Binder design review: Glutamate synthase central-N domain-containing protein

The target was the Glutamate synthase central-N domain-containing protein from Rhabditida.

Target sequence: MMLSYLQVLKRTTYKGWRTKVIDIVYPTQHDSKGLVPALDRICSEACAAALDGYQVIVLSDRRVCRQLVAISPLLALGAVHQCLLKQQLRMKVAFSMIIYG

Starting binder: GALRRFLREQERAIRFLENMIEAMEEALEDDDDDDELEEAIERLEAILRTAKELFDAVSDLVDILDDDDDDDGTYTFDFPYTAEGMRAYLFRD

Here is the predicted structure of the unmutated complex.
């Protein structure tokens, strides 16, 4: 059910939907110690977006560079999903994840 | 292909989180009144469960797409509202 709905959203333009891009990166110098604080930041940004009336959250690793490392998109999505559930905001947003080949 | 490389990368990240949780559980055994550590473990375990469910769902989709030889292109995965949220969204209009 969930993944079949995924393809419908990909092919459909929703008039009036607001999209928030959240960068799932953190400073390279933080190494493994940066993971949990970065998840906290990403969750805070997602909660704010849901309250501000965004309907779609895009988790983006496009900012990856020498100074920024990416969080696993599935870990980031899992964290945001759980955070929004706890805040009773999960029903307000859909997620989008882009994988580059 | 690219999706199978993506899945291997996600699997490694999931295993890293599993190992982190195991280390935290061992630390909790030595100090079982650390409520902050226990709460952190529970939070990370919930995240891990969701990530594994997503991994399995994406893996099933990749098998359907037959991605062994697809080395070009961009894949977008949308994770929609829950069934309850979708009904609330649709009936607000």
């Amino acid at each position: 059910m969930m993944l079949s709905y995924l393809q419908v959203l990909k092919r459909t333009t929703y008039k009036g939907w607001r999209t928030k891009v959240i960068d799932i990166v953190y400073p390279t110098q933080h190494d493994s110690k940066g993971l949990v604080p970065a998840l906290d930041r990403i969750c805070s940004e997602a909660c704010a977006a849901a309250l501000d009336g965004y309907q779609v959250i895009v988790l983006s690793d496009r900012r990856v560079c020498r100074q920024l490392v990416a969080i696993s998109p599935l870990l980031a999505l899992g964290a945001v999903h759980q955070c929004l559930l706890k805040q009773q905001l999960r029903m307000k947003v859909a997620f989008s994840m882009i994988i580059y080949g | 292909g690219a999706l199978r490389r993506f899945l291997r990368e996600q699997e490694r990240a999931i295993r890293f989180l599993e190992n982190m949780i195991e280390a935290m559980e061992e630390a909790l055994e030595d100090d079982d009144d650390d409520d902050e550590l226990e709460e952190a473990i529970e939070r990370l375990e919930a995240i891990l469960r969701t990530a594994k469910e997503l991994f399995d769902a994406v893996s099933d989709l990749v098998d359907i797409l037959d991605d062994d030889d697809d080395d070009d292109g961009t894949y977008t995965f949308d994770f929609p509202y829950t069934a309850e949220g979708m009904r609330a969204y649709l009936f607000r209009d």

All structures, and all verdicts on whether a change strengthened, weakened or preserved binding, were computed rather than measured.

Step 1. Q10I and F77A were applied to the starting binder, the first template. Q10, in helix 1, had hydrogen-bonded to target S72 and the L74 backbone; F77, in strand 1, had lain against target L6, M97 and I99. The variant was predicted to engage the target far less strongly than the template. It could not be placed reliably, and neither change could be singled out.

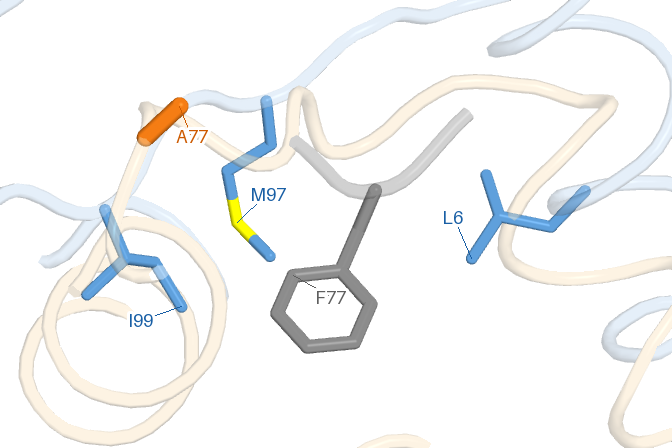
F77A overlaid on the earlier pose, with the old side chain gray, the new one orange, and target L6, M97 and I99 blue. Throughout, dashed lines are the polar contacts of just the one model drawn; the discussion ignores those that don't recur across predictions.

Step 2. Q10E alone replaced the amide facing target S72 and L74 with a carboxylate. This binder was predicted to hold the target more loosely. E10 kept the hydrogen bonds, but binder A13 lost contact with target L75. Partly burying a charge may have carried a cost in this template, though the contacts did not establish that.

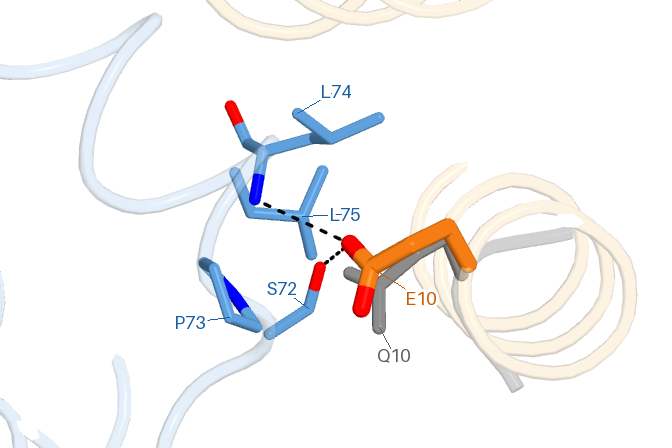
Q10E beside target S72, P73, L74 and L75.

Step 3. F77V and F79L shrank the strand 1 side chains that had covered target L6, M97 and I99, and target L77 and F95, respectively. Predicted binding stayed about level, and the template was kept. Backbone hydrogen bonds to target M97 and F95 survived, although V77 no longer reached L6 or I99. Aliphatic residues apparently sufficed to support the strand pairing.

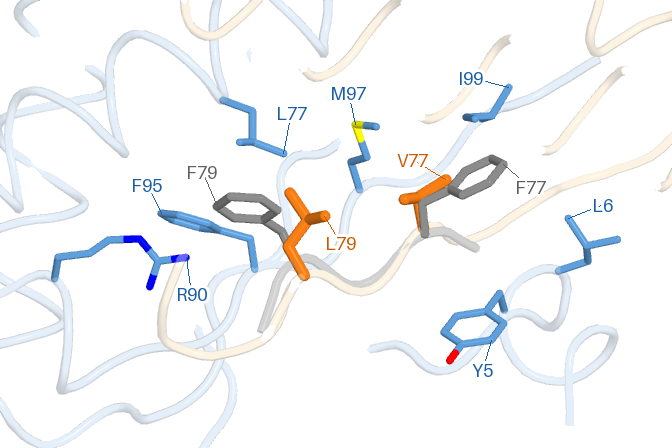
F77V and F79L among target L6, L77, F95, M97 and I99.

Step 4. Y75W and F77Y enlarged strand residues whose backbones had paired with target I99 and M97. The computed comparison gave the template a large advantage. The binder shifted and those backbone bonds disappeared, leaving W75 only grazing the target and Y77 against M97. The bulkier indole, the added hydroxyl or both may have pushed the strands apart.

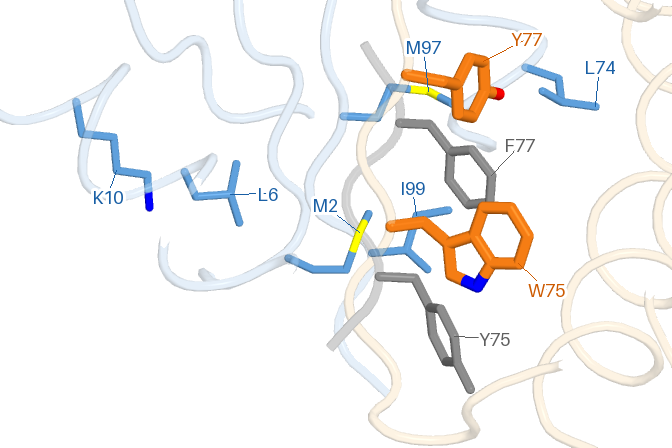
Y75W and F77Y near target M2, L6, M97 and I99.

Step 5. F16S removed a helix 1 ring that had met target S32 and L35, while I47R replaced a helix 2 residue nestled against target G78 and A79. With both applied, predicted binding fell sharply. No dependable pose emerged. A long, charged arginine probably suited that close helix contact poorly, although losing the ring could also have mattered.

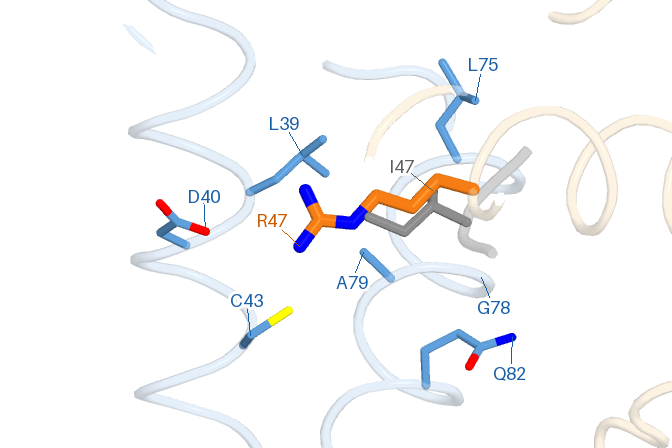
I47R facing target L39, D40, G78, A79 and Q82.

Step 6. F6Y added a hydroxyl to a helix 1 ring surrounded by target P73, L74, M97 and I99, and R43M removed the helix 2 salt bridge to target D40. The variant was modelled as engaging the target much less strongly, and its placement was uncertain. Burying a polar group and losing the charge pair were both plausible causes.

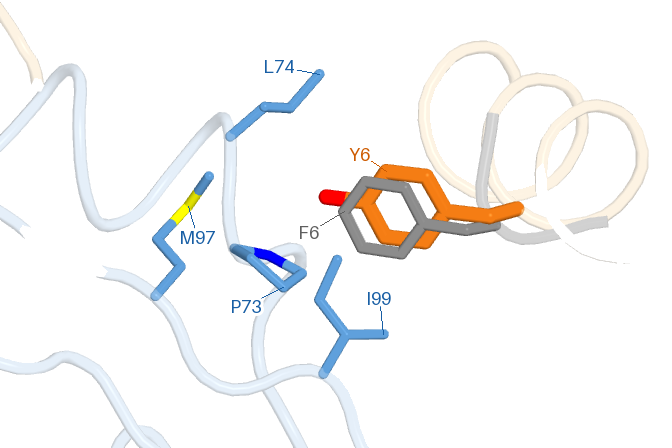
F6Y among target P73, L74, M97 and I99.

Step 7. Q10F put a ring where the binder had hydrogen-bonded to target S72 and L74; Y81M replaced a loop residue touching target M91, V93 and A94. The prediction was for far looser binding, with no trustworthy pose. Phenylalanine's inability to make glutamine's hydrogen bonds offered a likely reason, but the effect of Y81M was not separated.

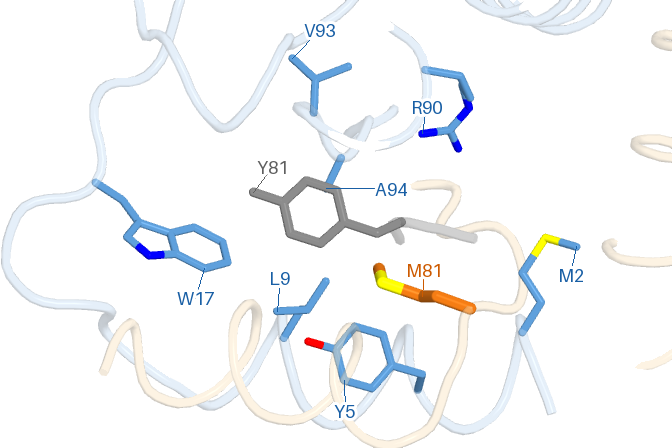
Y81M overlaid on the earlier pose, near target R90, V93 and A94.

Step 8. A13G removed a helix 1 methyl that had touched target L75, and Y75S shortened the strand residue paired with target I99. Predicted binding dropped steeply. The binder moved, S75 lost the backbone bond, and binder F6 and F77 lost their packing against target M97. Glycine may have loosened the helix, and serine may have supported the strand less well.

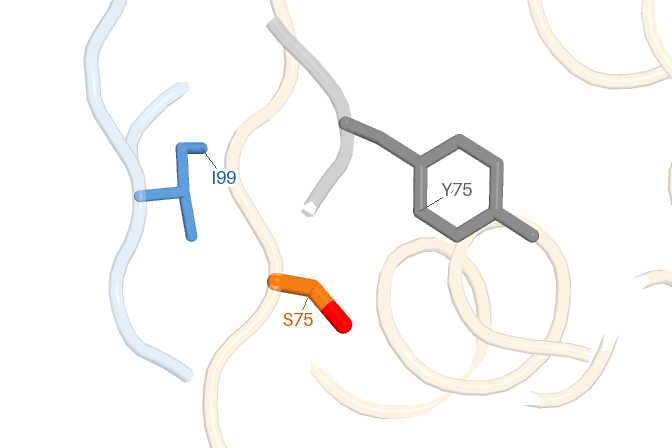
Y75S beside target I99, with the old binder overlaid on the new pose.

Step 9. L54P altered a helix 2 residue resting on target L74 and L77, and G85A altered a loop residue with no lasting target contact. The predicted advantage lay heavily with the template, and the variant had no reliable placement. Proline, which lacks a backbone amide hydrogen, probably disrupted the helix, though it was not tested alone.

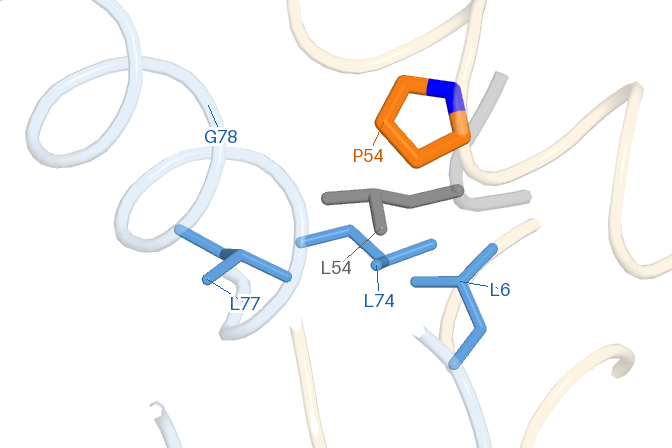
L54P near target L6, L74, L77 and G78.

Step 10. L61V shortened a helix 2 residue that had only brushed target Q7, and Y81F removed the hydroxyl from the ring beside target M91, V93 and A94. With these applied, predicted binding rose, and both entered the template. V61 met target L6, while F81 lay among target H81, R90, V93, A94 and F95. Better nonpolar fit at either site could have explained the gain.

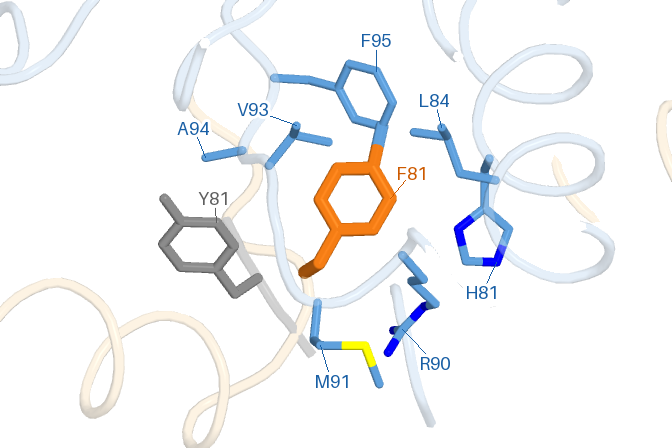
Y81F among target H81, R90, V93, A94 and F95.

Step 11. F6M replaced the ring against target P73, M97 and I99, and Q10G deleted the side chain bonded to target S72 and L74. The variant was predicted to engage the target less strongly than the new template. M6 kept nonpolar contacts, but G10 made no hydrogen bonds, and the strand slipped so that binder Y75 paired with target M97 instead of I99. Helix 1 therefore seemed to help hold the strand in register.

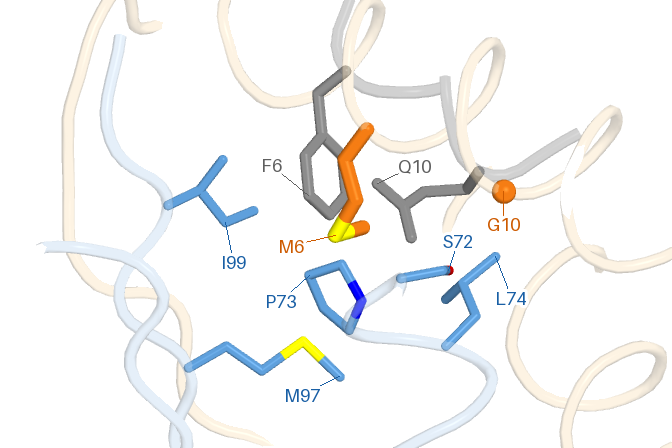
F6M and Q10G beside target S72, P73, L74, M97 and I99.

Step 12. F6Y, at the ring touching target P73, M97 and I99, was combined with F79L, at the ring touching target L6, L77, F95 and M97. Modelled binding was much looser. The pose shifted, and backbone bonds to target F95 and M97 were lost. Since F79L had been tolerated in step 3, the hydroxyl on Y6 was the likelier cause, although the backgrounds differed.

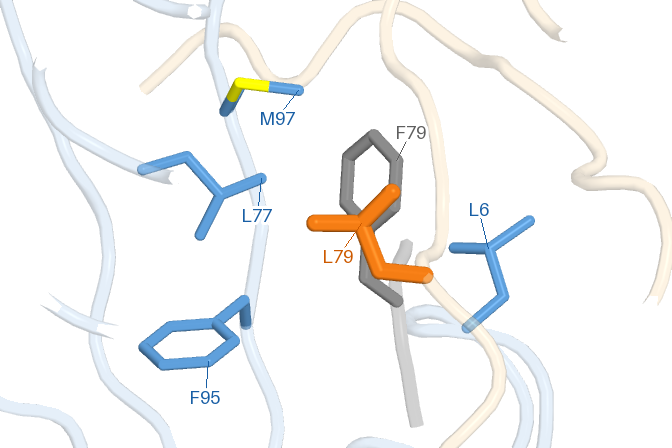
F79L among target L6, L77, F95 and M97.

Step 13. F77L alone replaced the strand ring then contacting target V8, M97 and I99. Predicted binding went up, and the change joined the template. Binder L77 gave up V8 but retained the backbone bond to M97 and the packing against M97 and I99. Leucine perhaps fitted more easily than a ring while still reaching I99, which valine had not.

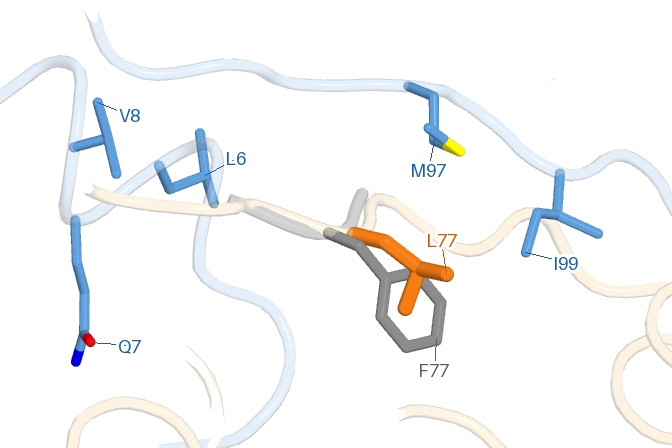
F77L near target L6, V8, M97 and I99.

Step 14. Y75H altered the residue paired with target I99, and Y89L altered a strand 2 residue without persistent target contact. The computed comparison strongly favored the template. Neither new residue held contact with the target, the binder shifted, and backbone pairing with target F95, M97 and I99 was lost. Either tyrosine may have been stabilizing the binder's own strands.

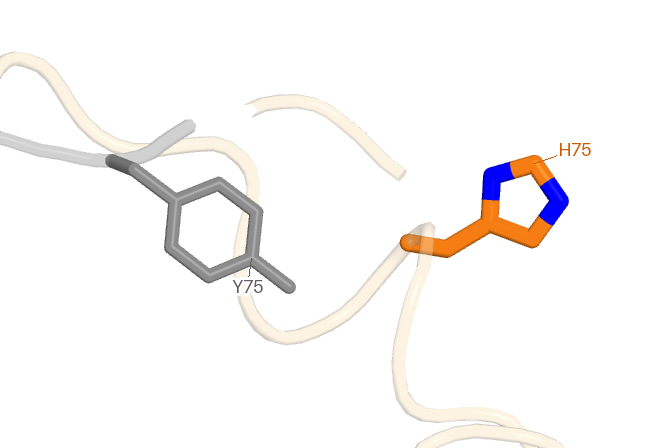
Y75H with the old binder overlaid on the new pose and no target residue close enough to be drawn.

Step 15. A2G trimmed a helix 1 residue that had skimmed target I99, Y100 and G101, while Q10F again replaced the amide bonded to target S72 and L74. With this pair applied, predicted binding fell a long way, and no credible pose was found. The parallel with step 7 pointed to Q10F, probably too bulky and nonpolar for this site.

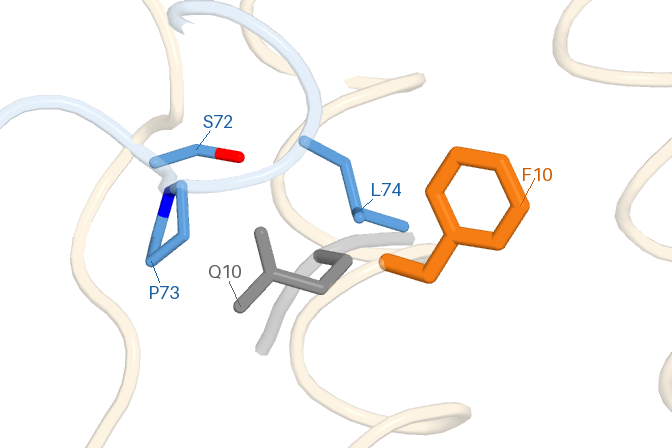
Q10F overlaid on the earlier pose, beside target S72, P73 and L74.

Step 16. E38R reversed a helix 2 charge with no regular target contact, and D78T replaced a strand residue hydrogen-bonded to target S96. The variant was predicted to engage the target more strongly and became the template. T78 met target L9, binder F81 gained target Y5 and W17, and binder D72 reached target G101. Threonine's preference for strands may have helped; R38 still had no partner, but an indirect effect remained possible.

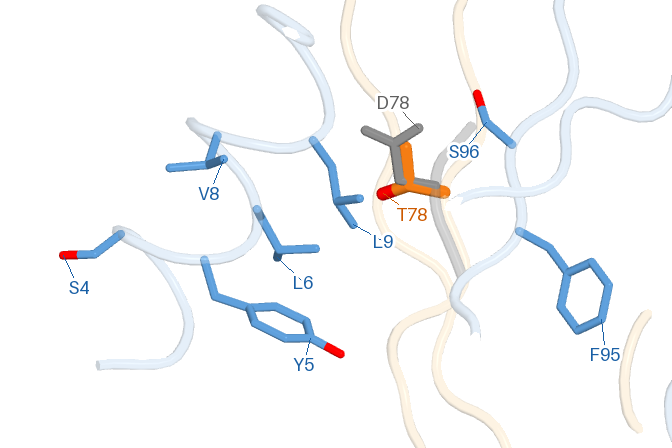
D78T near target Y5, L9, F95 and S96.

Step 17. Q10E, at the amide facing target S72 and L74, came with A83G, at a loop residue lightly touching target L85. Predicted binding was about as tight as the template's, and neither change was adopted. E10 again kept the hydrogen bonds. The contacts did not explain the difference from step 2; the newer template or A83G may have offset a penalty.

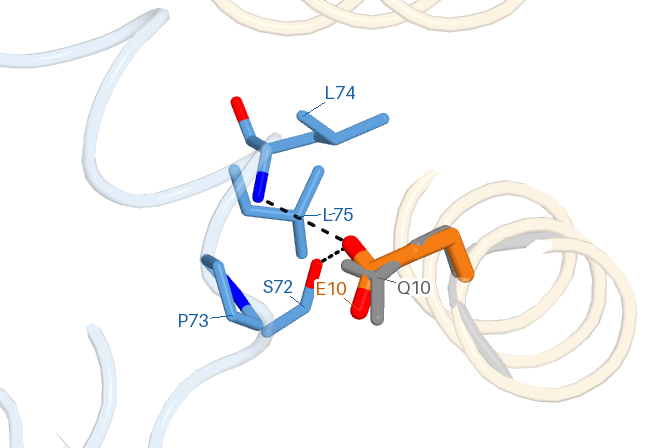
Q10E with target S72, P73, L74 and L75.

Step 18. G73L added a side chain to a loop residue backbone-bonded to target G101, and F81R replaced the ring contacting target Y5, W17, Q55, K92, V93 and A94. Predicted binding stayed roughly put, so the template stood. L73 preserved the bond, and R81 retained K92, V93 and A94, perhaps through the nonpolar part of its side chain.

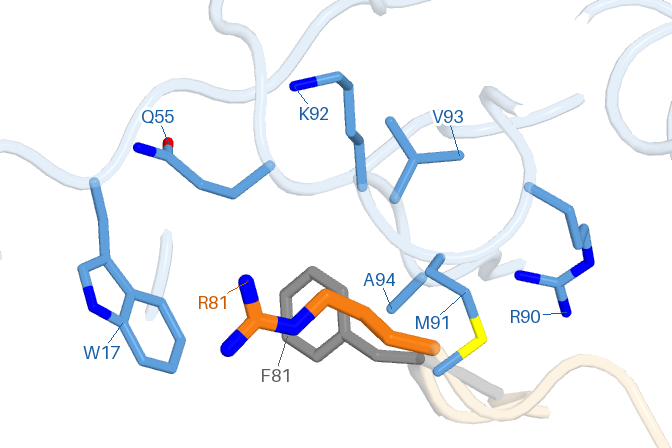
F81R near target W17, Q55, K92, V93 and A94.

The best design was the template from step 16, carrying E38R, L61V, F77L, D78T and Y81F. It was predicted to bind far better than the starting binder, with a confidently modelled interface.

Final binder: GALRRFLREQERAIRFLENMIEAMEEALEDDDDDDELREAIERLEAILRTAKELFDAVSDVVDILDDDDDDDGTYTLTFPFTAEGMRAYLFRD

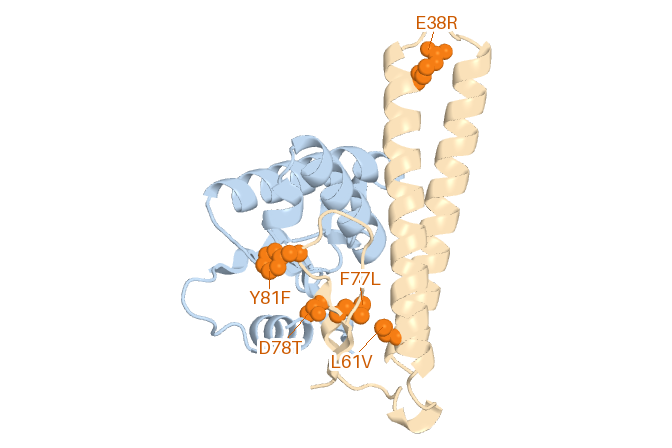
The final complex, with the target pale blue, the binder pale orange and side chains that differ from the start as orange spheres.

The predictions favored a binder that paired strand 1 with the target backbone from F95 to G101 and covered the target helix from P73 to Q82. On the binder strand, they preferred leucine to phenylalanine at 77 and accepted phenylalanine or, in one background, leucine at 79. Binder T78, V61 and F81 each arrived in a favorable pair of changes, and position 81 also tolerated arginine alongside G73L.

In the binder helices, the predictions favored a nonpolar ring at 6 and a side chain at 10 able to hydrogen-bond to target S72 and L74, with glutamine safer than glutamate. The best design also kept nonpolar A13, F16, I47 and L54, and the R43 salt bridge to target D40, though none was tested alone. The binder changes to avoid, all inferred from pairs, were nonpolar residues or glycine at 10, tyrosine at 6 or 77, glycine at 13, arginine at 47, proline at 54, and replacement of Y75, which accompanied a shifted pose and much weaker predicted binding each time.